Target, putative prefoldin subunit 2 from Pentapetalae: MAGKVEGDGKEPINEQAVANIYGAIRSEINQIYSKITELEMEVSEHSLVINAIQPLDPSRRCYRMIGGVLVERTIKEVLPAVQRNKEGLEEVIARLNEALEKKKKELVALHREFL

Starting nanobody, numbered sequentially along the chain: EVQLVESGGGLVQPGGSLRLSCAASGRTSSIYGMAWFRQAPGQEREFVAGIGWRVGIILYADSVRGRFTNSRDNSKNTLYLQMNSLRAEDTAVYYCAAATRFGLGLFESRKIYDYWGQGTLVTVSS

Backbone model:
Amino acid sequence: MAGKVEGDGKEPINEQAVANIYGAIRSEINQIYSKITELEMEVSEHSLVINAIQPLDPSRRCYRMIGGVLVERTIKEVLPAVQRNKEGLEEVIARLNEALEKKKKELVALHREFL
Amino acid sequence: EVQLVESGGGLVQPGGSLRLSCAASGRTSSIYGMAWFRQAPGQEREFVAGIGWRVGIILYADSVRGRFTNSRDNSKNTLYLQMNSLRAEDTAVYYCAAATRFGLGLFESRKIYDYWGQGTLVTVSS
Repeated sequence: MAGKVEGDGKEPINEQAVANIYGAIRSEINQIYSKITELEMEVSEHSLVINAIQPLDPSRRCYRMIGGVLVERTIKEVLPAVQRNKEGLEEVIARLNEALEKKKKELVALHREFL
Repeated sequence: EVQLVESGGGLVQPGGSLRLSCAASGRTSSIYGMAWFRQAPGQEREFVAGIGWRVGIILYADSVRGRFTNSRDNSKNTLYLQMNSLRAEDTAVYYCAAATRFGLGLFESRKIYDYWGQGTLVTVSS
């Protein structure tokens, strides 16, 4: 059975192109995960500050650093603001977890189709 | 572990100024808050000023509000205390403290701070 090998008559899938796409998706997954970890640390700091100031007299004065400017506030004013910031961070984390799950599904689909 | 080293203490006349520094090293990413406390002879340590490390909330004891300014330099992991209009009653050993434990109580309470520096002496005397 010489010379005319029909077993490879179809064009081969470009394995390097698929590998590059796979690597790009994996890199993006790692970036999302790293960002989630960073934001979770920031949420923890907000919780620490909330726990530390929540028992204080609501009229007690403090300062808040906003864009490099110190602004005098009371605990009554600051506590809800820190709580809202924490909630905002938690919402971003939730959206990043959704994006992470979407990227994981893209990776599985690529593996099933080409690998 | 976190290590804290204070510096900048000294002798100053009433009405004078000093700037204290607290250099933090080690696992500084675990710090959630930092504060200055002071202790005069025969007295308990008292809260002077505190700062949420990333949140940017600054709290002062009433006795120093308007005279002392707490600030930080993230590039050097350093907390500063600028002390102006110093009085004899400000004479004390000043301690830097860091909180790395989550969820433990009042911001001005010694209990939430699990790392402490060695202290730096400030003497205000004519």

All structures and outcomes here are computed rather than measured, and real binding may differ.

## Positions 32 and 107

Can I order Y32L with F107W without worrying about losing binding? No, binding is predicted to drop. In the starting nanobody, our first reference, Tyr32 of CDR1 lies against target Glu45 and Leu48, and Phe107 of CDR3 against target Ala52. The variant cannot be placed reliably, and neither mutation can be blamed alone.

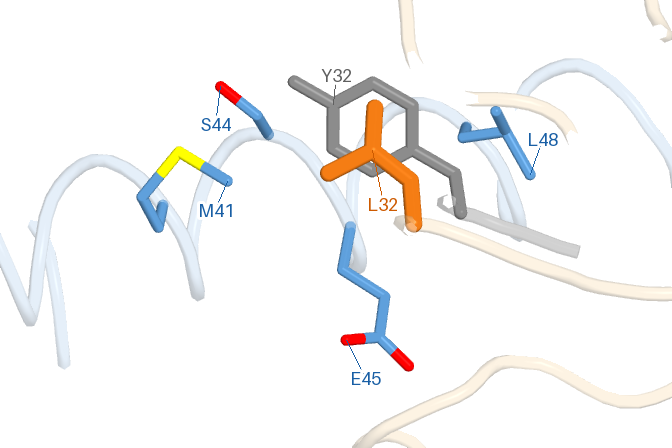
Y32L near target Met41, Ser44, Glu45 and Leu48, with the old side chain gray, the new one orange and target residues blue. In every panel, a dashed line is a polar contact in that particular model; some don't hold up in repeat predictions, and the text doesn't count them.

## Position 53

Does W53K strengthen or weaken the complex? It greatly weakens the predicted complex. Binder Trp53, in CDR2, makes a backbone hydrogen bond to target Glu45. Lysine might seem suited to an acidic neighbor, but no dependable binding mode emerges. Perhaps the ring supports the loop's shape in this reference.

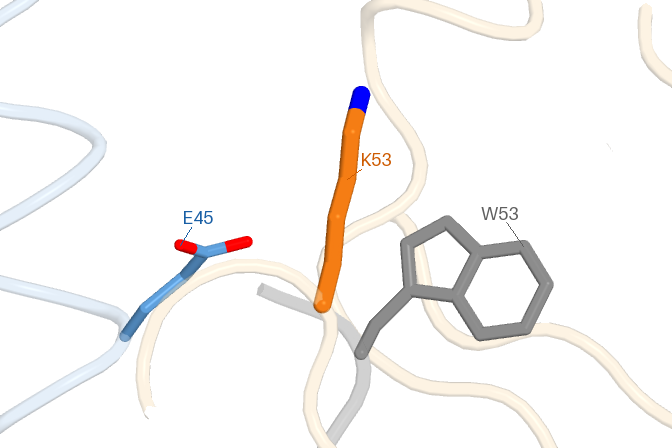
W53K beside target Glu45.

## Positions 57 and 107

Would I57V with F107T make this binder worse or better? Worse, the prediction says. Binder Ile57, in CDR2, touches target Val78 and Val82, while binder Phe107 covers target Ala52. Both replacements are smaller and may bury less nonpolar surface, though the variant's position is too uncertain to tell.

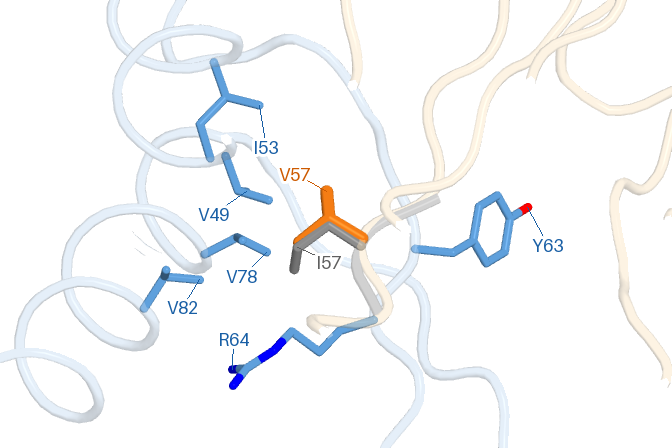
I57V among target Val49, Ile53, Val78 and Val82.

## Position 33

Can I order G33I without risking binding? Yes, binding is expected to improve. Gly33 in the binder's CDR1 has no lasting target contact, whereas isoleucine reaches Val49 on a target helix. It probably fills an empty space beside this hydrophobic residue. This variant becomes the reference.

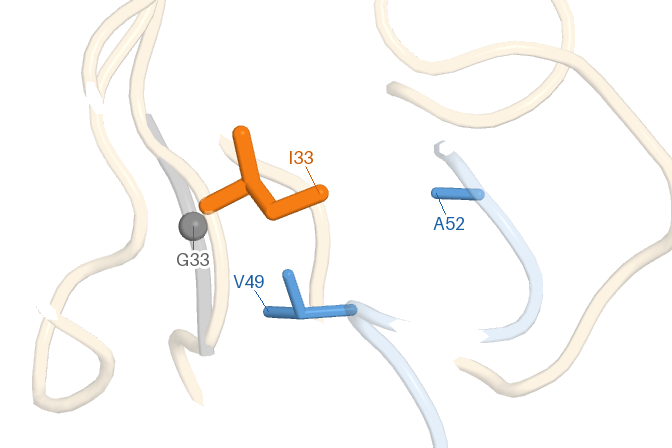
G33I near target Val49 and Ala52.

## Positions 58 and 102

Does I58P with F102Y strengthen or weaken the complex? It weakens the modelled complex sharply, leaving no trustworthy placement. Binder Ile58 touches target Leu70 and pairs its backbone with Tyr63 in a target strand, while binder Phe102 in CDR3 meets target Leu48. Proline lacks an amide hydrogen and could disrupt the pairing, but tyrosine's added hydroxyl may also contribute.

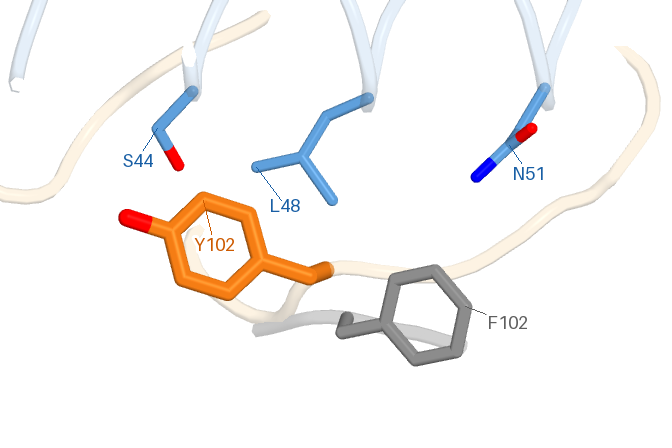
F102Y, laid onto the reference's pose, near target Ser44, Leu48 and Asn51.

## Positions 58 and 59

Hypothetically, would I58S with L59Y make binding worse or better? Much worse, by prediction. Next to Ile58 in CDR2, binder Leu59 rests on target Arg60 and Cys62. Serine could keep the backbone bond but offers target Leu70 little nonpolar surface, and tyrosine might crowd the strand. Without a reliable structure, both explanations are tentative.

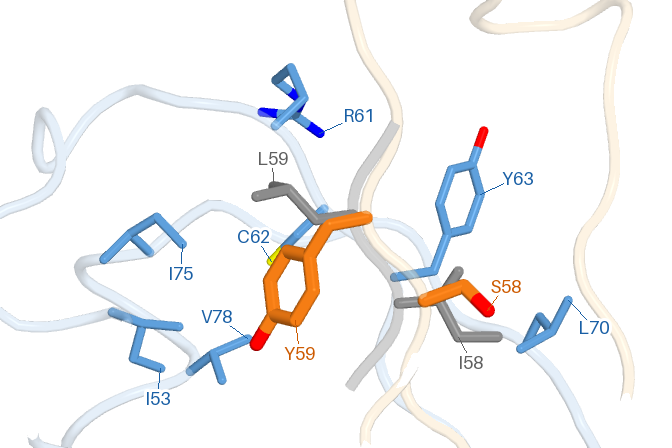
I58S and L59Y, laid onto the reference's pose, near target Arg61, Cys62, Tyr63 and Leu70.

## Position 55

Can I order V55F and expect to keep binding? Yes, predicted binding holds about steady. Binder Val55 in CDR2 contacts target Glu45, His46, Val49 and Val82. Phenylalanine keeps His46 and Val82 and adds target Arg64, Val78, Ala81 and Asn85. However, binder Ile33, Ile58 and Phe102 lose their packing against target Val49, Leu70 and Leu48, respectively. Gains and losses seem to cancel, and the reference keeps valine.

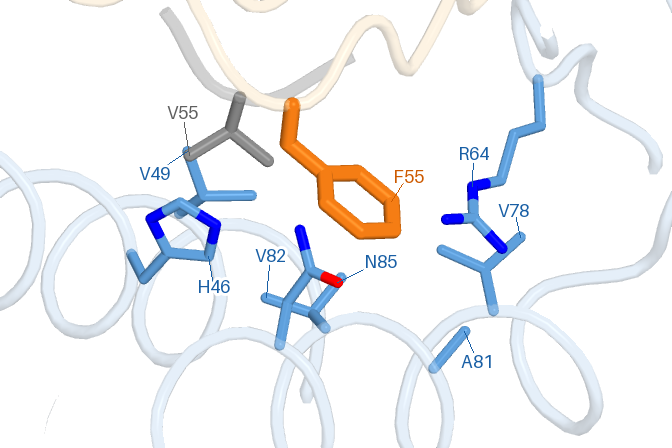
V55F among target His46, Val49, Arg64, Val78, Ala81, Val82 and Asn85.

## Positions 55 and 105

Does V55I with G105A strengthen or weaken the complex? It is predicted to weaken it severely. Isoleucine retains valine's four partners and adds a backbone hydrogen bond to target Glu45. In CDR3, binder Gly105 grazes target Asn51 and Ala52, and alanine grazes only Ala52. These contacts do not explain the loss.

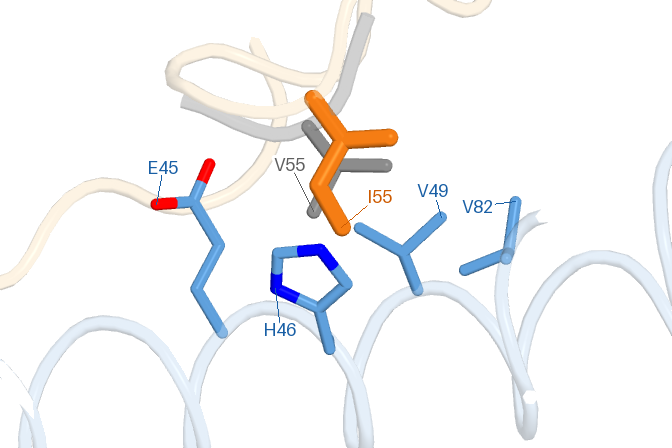
V55I among target Glu45, His46, Val49 and Val82.

## Positions 54 and 108

Would R54Q with E108R make the binder worse or better? Far worse in the prediction, with no convincing complex. Binder Arg54 in CDR2 forms a salt bridge with target Glu45, as binder Glu108 in CDR3 does with target Arg60. The mutations remove both charge pairs, and the new arginine may repel Arg60, although their effects cannot be separated.

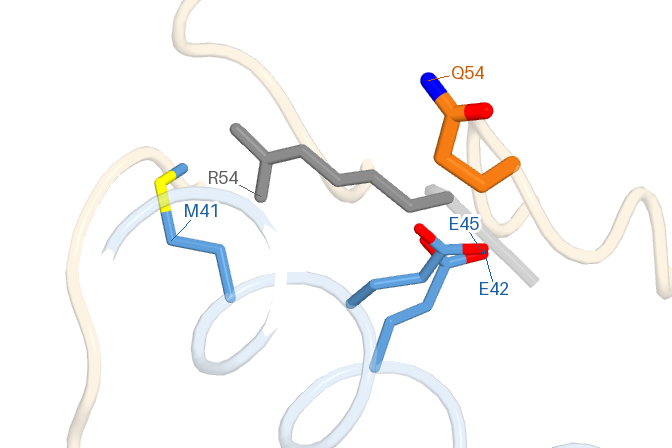
R54Q near target Met41, Glu42 and Glu45.

## Positions 54 and 112

Can I order R54N with I112L without losing binding? Yes, computed binding improves. Binder Asn54 replaces the salt bridge to target Glu45 with a hydrogen bond and still lies against it, suggesting that a short polar side chain suffices. Binder residue 112 in CDR3 only brushes target Ala52 before and after. Neither mutation is tested alone, and both enter the reference.

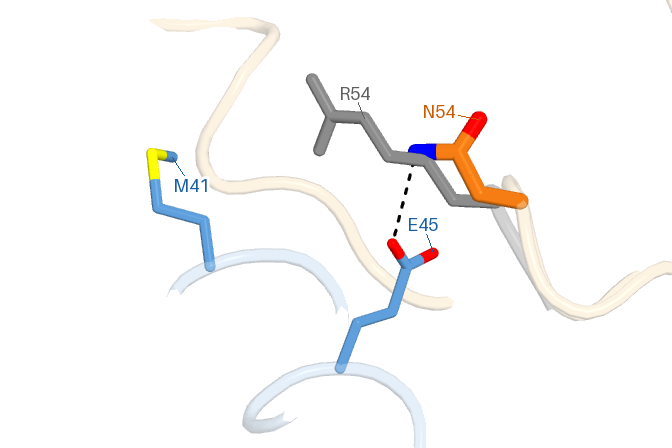
R54N near target Met41 and Glu45.

## Positions 53 and 104

Does W53R with L104R strengthen or weaken the complex? It strengthens the predicted complex. Binder Trp53 has no stable target contact in this reference, whereas Arg53 makes a backbone hydrogen bond to target Glu45. CDR3 residue 104 has no consistent partner either way. Elsewhere, binder Tyr32 gains packing and a hydrogen bond with target Ser44, and binder Ile33 takes over target Leu48 from binder Phe102.

Given the W53K result, positive charge at position 53 is unlikely to be the whole explanation. Both mutations are carried forward.

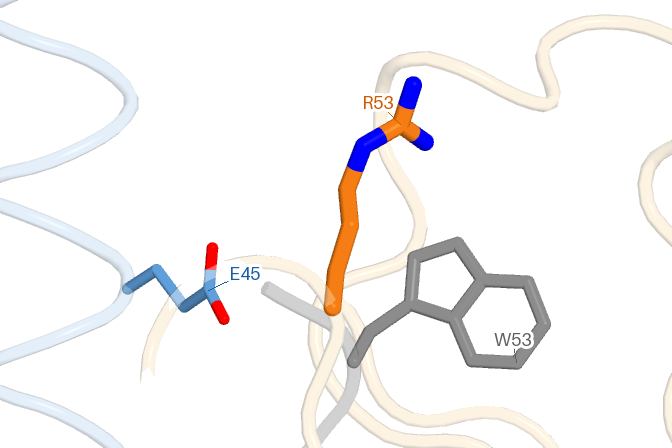
W53R beside target Glu45.

## Position 107

Hypothetically, would F107N make binding worse or better? It is expected to be much worse. Binder Phe107 now sits against target Ala52 and Ile53 and shares a backbone hydrogen bond with Ala52. Asparagine keeps none of this, and neighboring binder Leu106 loses target Pro55. A small polar group apparently cannot hold CDR3 on this hydrophobic patch, and new contacts elsewhere do not compensate.

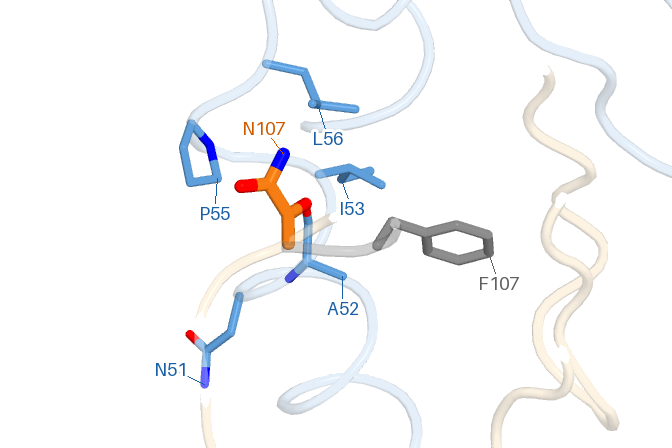
F107N near target Ala52, Ile53, Pro55 and Leu56.

## Positions 53 and 55

Can I order R53N with V55N without worrying about binding? No, predicted binding falls steeply. Both binder positions lose their backbone hydrogen bonds to target Glu45. Asn55 gains one to target Arg64, but of valine's four packing partners it keeps only Val49. A polar amide may suit this partly hydrophobic site poorly, though losing binder Arg53 could matter too.

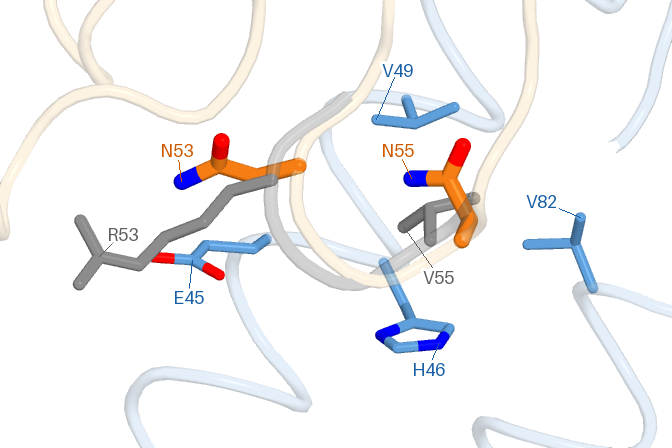
R53N and V55N near target Glu45, His46, Val49 and Val82.

## Positions 54 and 107

Does N54R with F107Y strengthen or weaken the complex? It weakens the modelled complex. Binder Arg54 regains the salt bridge to target Glu45 but gives up asparagine's hydrogen bonds to it. Binder Tyr107 preserves phenylalanine's contacts, while binder Tyr32 loses its hydrogen bond to target Ser44. This fits a preference for asparagine at 54, but the added hydroxyl at 107 may also carry a cost.

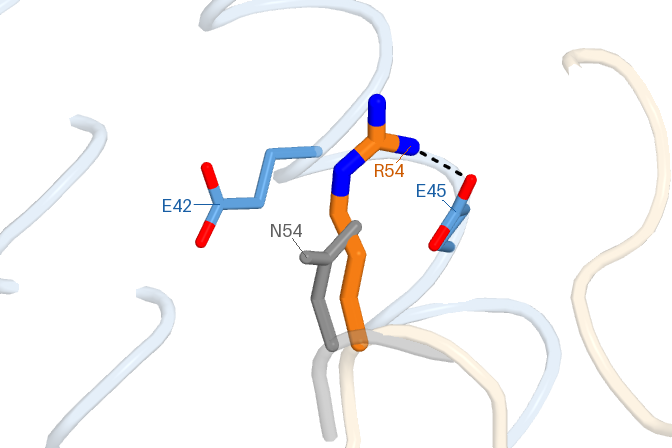
N54R near target Glu42 and Glu45.

## Positions 32 and 52

Would Y32R with G52N make this binder worse or better? Far worse, as computed. Binder Arg32 stays against target Glu45 and Leu48 but loses Ser44. In CDR2, where binder Gly52 only skims Glu45, asparagine hydrogen-bonds to it and touches target Val49. Meanwhile binder Ile33, Arg53 and Asn54 lose contacts with target Val49, Glu45 and Glu42, respectively, so the new side chain may displace its neighbors.

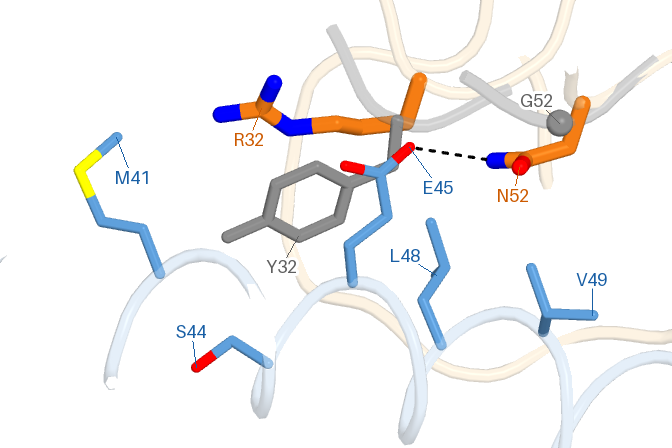
Y32R and G52N near target Ser44, Glu45, Leu48 and Val49.

## What the predictions favor

The best design carries G33I, W53R, R54N, L104R and I112L. It has a confidently modelled interface and is predicted to bind far better than the start.

Final sequence: EVQLVESGGGLVQPGGSLRLSCAASGRTSSIYIMAWFRQAPGQEREFVAGIGRNVGIILYADSVRGRFTNSRDNSKNTLYLQMNSLRAEDTAVYYCAAATRFGRGLFESRKLYDYWGQGTLVTVSS

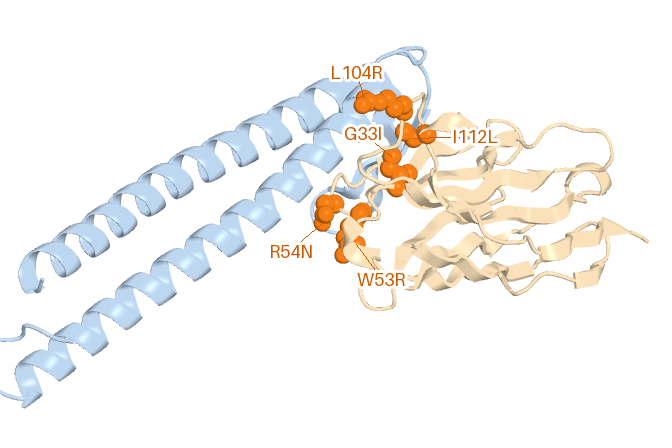
The final complex, with the target pale blue, the binder pale orange and side chains that differ from the start as orange spheres.

The predictions favor a binder that grips both the target's helical face and the adjoining strand. Around target Ser44 and Glu45, they favor hydrogen bonds from binder Tyr32, Arg53 and Asn54, although the last two each arrive with a second mutation. Nearby, they favor hydrophobic side chains: binder Ile33 against target Leu48 and Val49, with Val55 and Ile57 alongside.

Along the strand, binder Gly56 and Ile58 pair their backbones with target Met65 and Tyr63, and binder Leu59 and Tyr60 add packing. In CDR3, the preference is for a nonpolar ring at 107 over target Ala52 and Ile53. Binder Glu108 and Arg65 supply salt bridges to target Arg60 and Glu72.

The results argue against small polar residues at binder position 107 and lysine at 53. Less firmly, since the mutations come in pairs, they discourage polar residues at 55, proline or serine at 58, positive charge at 108, and enlarging Gly52 or Gly105. Extra contacts at one position need not improve predicted binding when they cost contacts elsewhere.